# Substitutions in an antibody Fv against UPF0235 protein UW35_C0005G0026

Target, UPF0235 protein UW35_C0005G0026: MTRYTVTVKPKKSQSQVELIDRDHLIVSVKEPPVDGRANSGVIIALAKHFSISPNKINIVSGFTSRVKIVEIND

Starting Fv, with the heavy (H:) and light (L:) chains each numbered sequentially: VH: QITLKESGPTLVKPTQTLTLTCTFSGFSKDITDVLDSWIRQPPGKALEWLASIDSFDNKNYNPSLKSRLTVTKDTSKNQVVLTMTNMDPVDTATYYCARMLGPEEVYWGQGTLVTVSS VL: DIQMTQSPSSLSTSVGDRVTITCRASQDVRKELAWYQQKPGKAPKLLIYDATSLQSGVASRFSGSGSGTDFTFTISSLQPEDVATYFCQQFHEMPFTFGQGTKLEIK

All structures and binding outcomes here are computed predictions, not measurements.

## H:F56Y

The starting Fv serves as the template, meaning the best design so far. What happens to predicted binding when H:F56Y is introduced?

Result: It decreases. H:F56, in CDR-H2, rests against target S40, I43, I44 and P54, whereas the tyrosine cannot be placed reliably. Its added hydroxyl may be unwelcome on this largely nonpolar patch. The template keeps phenylalanine.

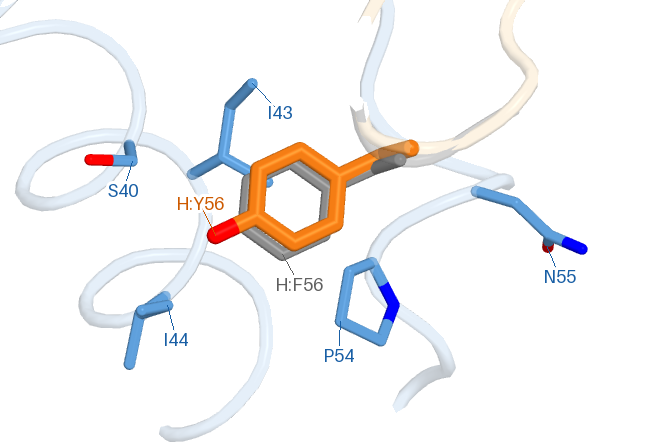
H:F56Y near target S40, I43, I44, P54 and N55, with the old side chain gray, the new one orange and target residues blue. These views use one predicted model apiece and draw its polar contacts as dashes; only those that persist from model to model count as bonds in the text.

## H:F56N

Is the H:F56N mutant a gain, a loss or neutral for predicted binding?

Result: A loss. The model finds no dependable position for asparagine. Small and polar, it probably cannot replace the ring against target I43, I44 and P54. The template is unchanged.

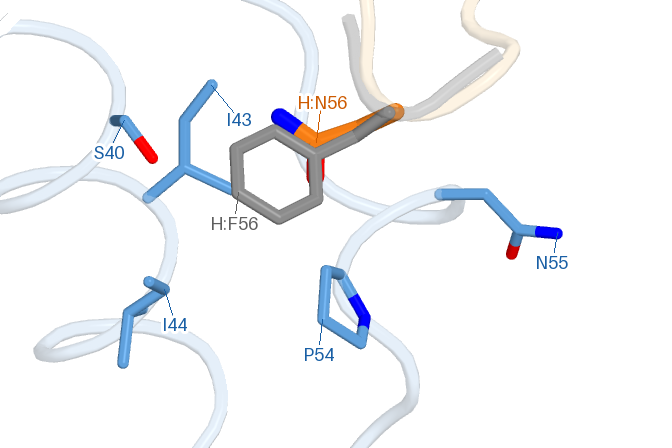
H:F56N with target S40, I43, I44, P54 and N55.

## H:D54N

True or false: relative to the template, H:D54N is expected to favor binding.

Result: True. Aspartate and asparagine at this CDR-H2 position both only graze target I43, so local contacts do not explain the gain. Removing a charge beside a nonpolar patch may help. Elsewhere, L:E32 gains a hydrogen bond to the backbone of target F63. This mutant becomes the template.

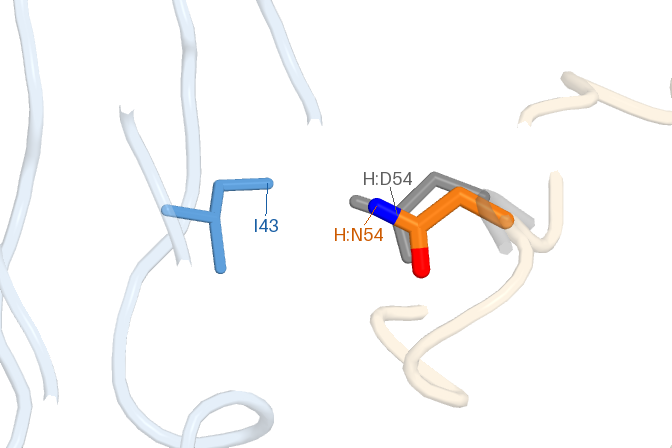
H:D54N beside target I43.

## H:F56N with H:D54N in place

Assess whether H:F56N damages predicted binding when the template carries H:D54N.

Result: It does, severely. The ring's packing against target S40, I43, I44 and P54 again gives way to an uncertain placement, reinforcing the inference that this patch needs a hydrophobic partner. H:F56 stays.

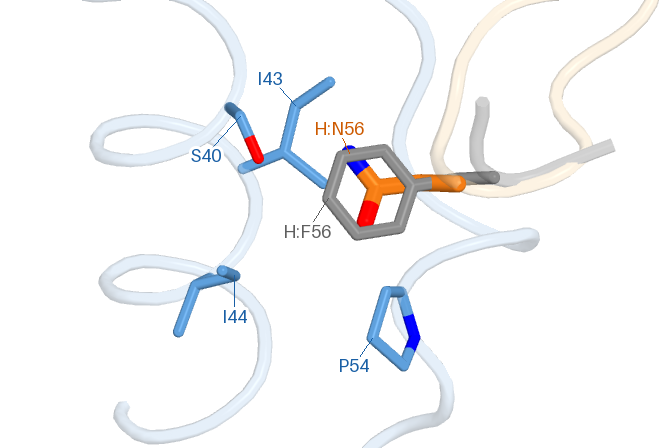
H:F56N with target S40, I43, I44 and P54.

## L:M94Y

Suppose L:M94Y is introduced. What happens to modelled binding?

Result: It increases greatly. In the template, this CDR-L3 methionine lies against target F63. Tyrosine keeps that contact, adds packing against target V60 and makes a backbone-to-backbone hydrogen bond with it, a bond also seen in the starting Fv. The broad, rigid ring plausibly covers these nonpolar residues better and steadies the loop. L:E32 also gains contact with target T64 and a hydrogen bond to S65. The substitution joins the template.

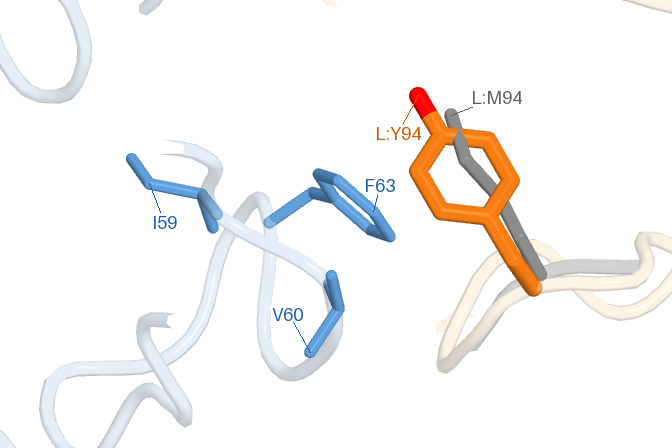
L:M94Y with target I59, V60 and F63.

## L:H92K

Label the L:H92K mutant as gain, loss or neutral for predicted binding.

Result: Loss. Lysine preserves this CDR-L3 position's backbone hydrogen bonds to target S61 and G62, but lacks histidine's side-chain bond to S61. L:E32 also loses its packing against target T64 and its bonds to S65, suggesting that the disturbance spreads. The template retains histidine.

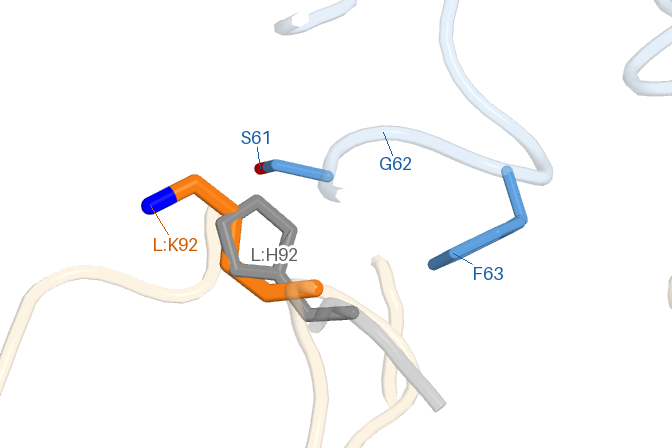
L:H92K with target S61, G62 and F63.

## H:D57N

True or false: H:D57N is predicted to improve on the template's binding.

Result: False; predicted binding is about the same. Both side chains merely brush target N55, so the charge at this CDR-H2 position seems to matter little. The substitution is not kept.

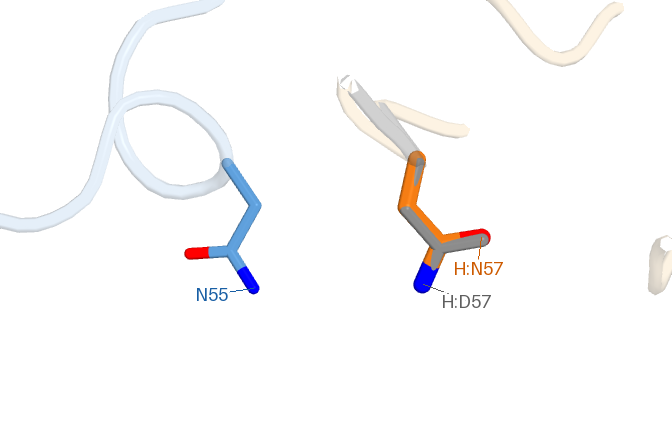
H:D57N beside target N55.

## L:E32Q

Assess whether L:E32Q harms computed binding.

Result: It does, by a wide margin. From CDR-L1, L:E32 hydrogen-bonds to the backbone of target F63, T64 and S65 and to the side chains of T64 and S65. Glutamine retains only contact with G62 and a bond to T64. Although similar in size, it replaces a charged acceptor group with a neutral amide, probably a poorer match for this loop's clustered donors. Glutamate stays.

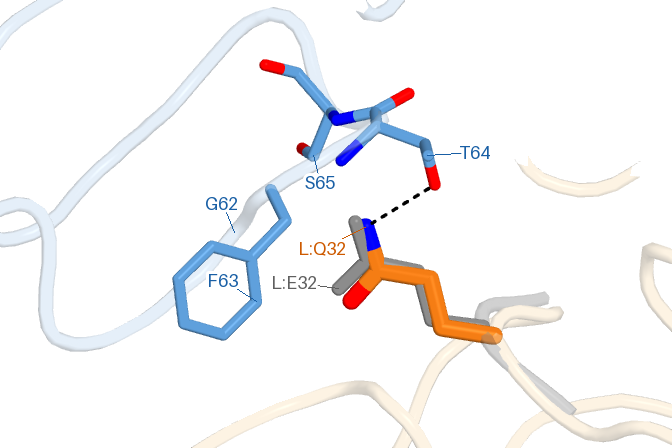
L:E32Q with target G62, F63, T64 and S65.

## H:D57H

If H:D57H is introduced, what is binding expected to do?

Result: It stays roughly level. Aspartate's glancing contact with target N55 disappears, and histidine finds no lasting partner. A salt bridge from H:E105 to target R37, present in the starting Fv, reappears without evident net benefit. The template is unchanged.

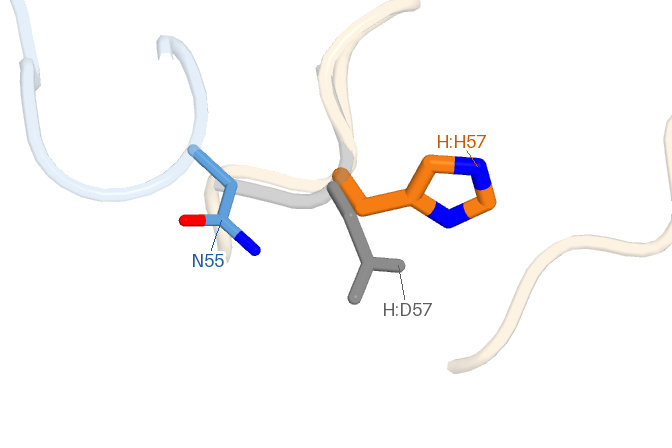
H:D57H beside target N55.

## H:S55E

For predicted binding, does H:S55E count as a gain, a loss or neutral?

Result: A gain. Serine at this CDR-H2 position has no consistent contact with the target, while glutamate hydrogen-bonds to target S40, presumably thanks to its longer reach. In CDR-H1, H:D33 also gains packing against target R37 and hydrogen bonds with N39 and S40, so part of the benefit may be indirect. H:S55E is carried forward.

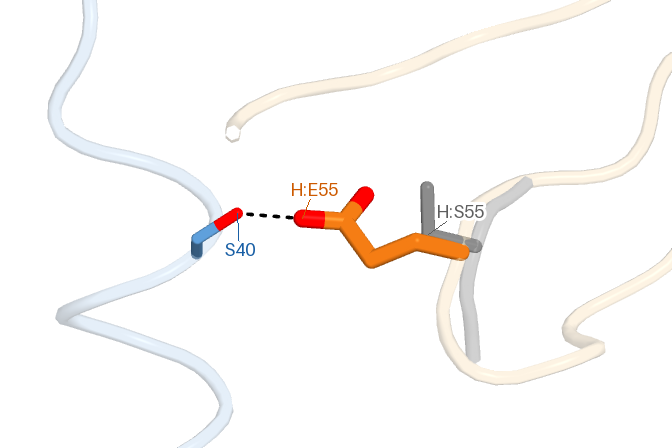
H:S55E beside target S40.

## H:E105F

True or false: compared with the template, H:E105F favors modelled binding.

Result: False; it is strongly disfavored. H:E105, in CDR-H3, forms a salt bridge with target R37, which phenylalanine hardly contacts. Hydrogen bonds from the H:L101 backbone to target R37 and from L:R30 to target S65 also vanish, though H:D33 gains contact with target G36. The lost charge pairing is the likeliest cause. The template keeps glutamate.

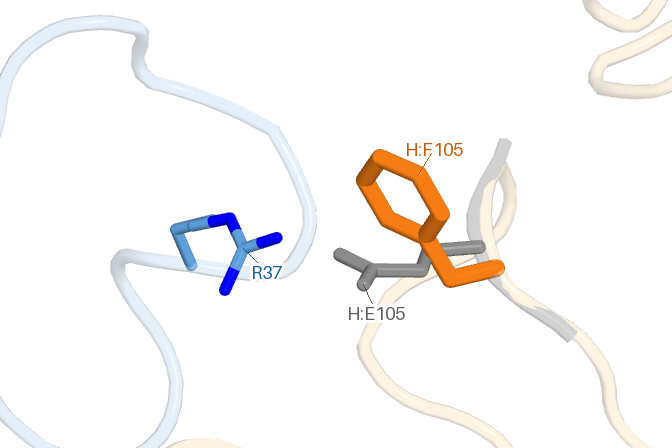
H:E105F beside target R37.

## H:D57G

Does H:D57G damage predicted binding?

Result: It does not; the prediction is essentially stable. Removing the side chain sacrifices only a faint contact with target N55, and the loop apparently tolerates glycine's flexibility. The substitution is not adopted.

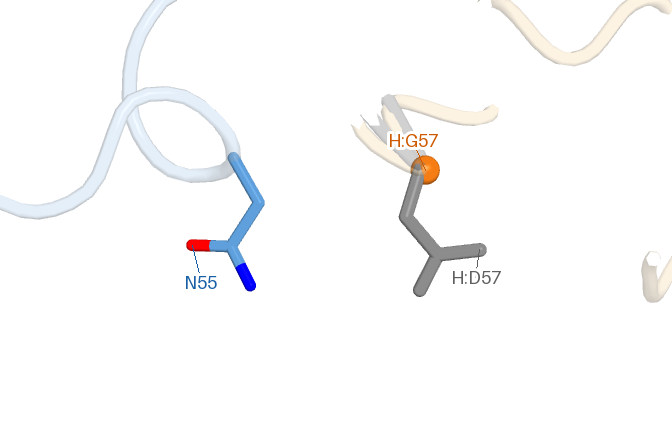
H:D57G beside target N55.

## H:D57N with H:S55E in place

What happens to predicted binding if H:D57N enters the template that now carries H:S55E?

Result: It scarcely moves. Here asparagine loses even the marginal contact with target N55. The extra acidic residue two positions away does not appear to make neutralizing H:D57 useful, and the template stands.

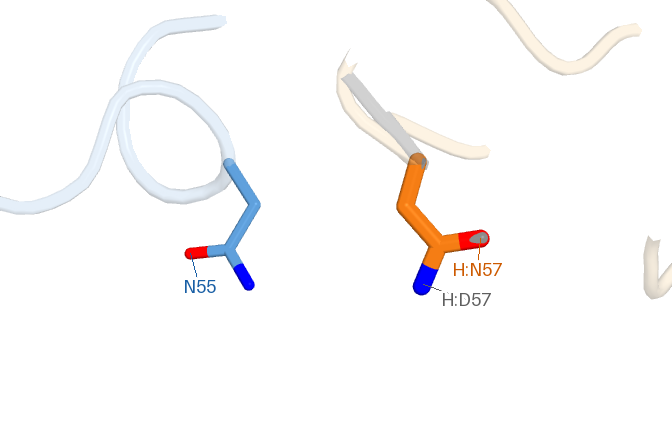
H:D57N near target N55.

## L:R30G

Classify L:R30G as gain, loss or neutral for computed binding.

Result: Neutral. This CDR-L1 arginine lies against target S65 and hydrogen-bonds to it and to the backbone of V67. Glycine gives up all of this, and L:E32 loses a bond to target S65. The contacts do not explain the tolerance, though the cost of immobilizing and desolvating arginine might cancel the value of its bonds. The template keeps arginine.

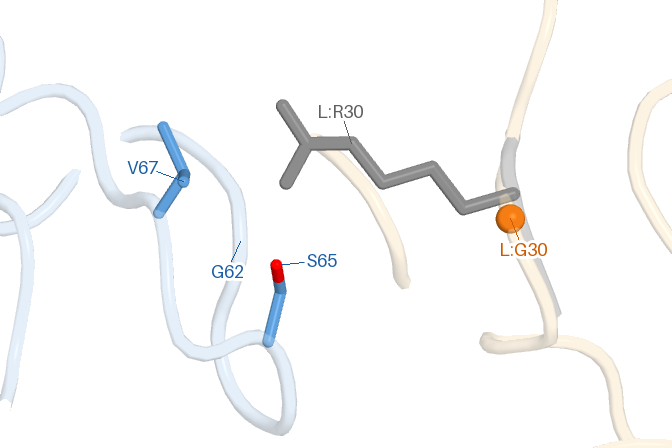
L:R30G with target G62, S65 and V67.

## L:E32Y

Assess whether L:E32Y is expected to weaken binding.

Result: It is; predicted binding suffers badly. Tyrosine leans on target T64 and S65 but makes none of glutamate's hydrogen bonds. L:R30 also loses its packing against target S65 and its bond to V67, and L:D50 loses its bond to target T64. Together with L:E32Q, this suggests that neither an amide nor a bulky ring can stand in for the carboxylate. The mutant is set aside.

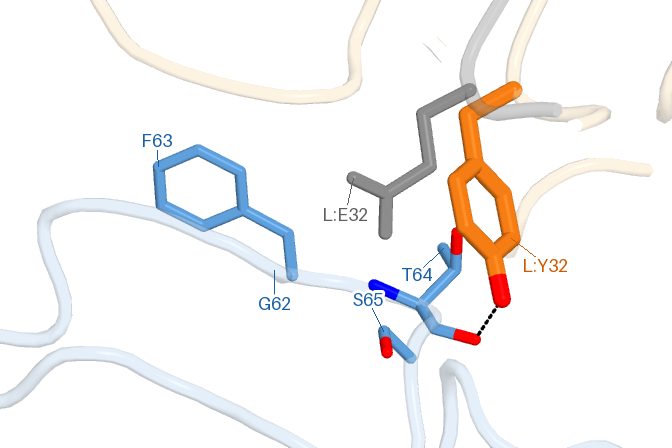
L:E32Y with target G62, F63, T64 and S65.

## H:D54N+H:S55E+L:M94Y

The best design of the series carries these three substitutions and is predicted to bind far better than the starting Fv, with a confidently modelled interface.

Its sequence: VH: QITLKESGPTLVKPTQTLTLTCTFSGFSKDITDVLDSWIRQPPGKALEWLASINEFDNKNYNPSLKSRLTVTKDTSKNQVVLTMTNMDPVDTATYYCARMLGPEEVYWGQGTLVTVSS VL: DIQMTQSPSSLSTSVGDRVTITCRASQDVRKELAWYQQKPGKAPKLLIYDATSLQSGVASRFSGSGSGTDFTFTISSLQPEDVATYFCQQFHEYPFTFGQGTKLEIK

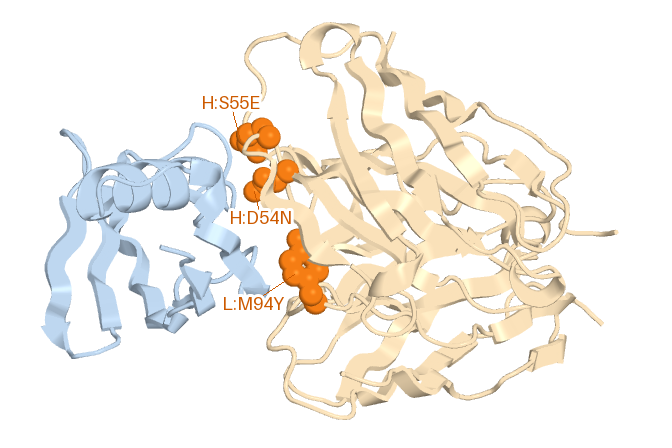
The whole complex, with the target pale blue, the binder pale orange and the H:D54N+H:S55E+L:M94Y side chains as orange spheres.

## What this target wants from a binder

The predictions favor aromatic rings on two nonpolar patches: phenylalanine at H:56 against target I43, I44 and P54, and tyrosine over methionine at L:94 against target V60 and F63.

They also favor glutamate where it has a specific partner: at L:32 for the target's F63–S65 loop, at H:105 for target R37 and at H:55 for target S40. At H:54, which only skims target I43, neutral asparagine is preferred to aspartate. Histidine at L:92 supplies a side-chain bond to target S61 that lysine lacks.

The substitutions to avoid, by these predictions, add polarity at H:56, put lysine at L:92, or remove the carboxylate at L:32 or H:105. Even changes as conservative as H:F56Y and L:E32Q are costly. By contrast, H:57 accepts asparagine, histidine or glycine, and L:30 accepts glycine despite arginine's contacts, with little predicted effect on binding.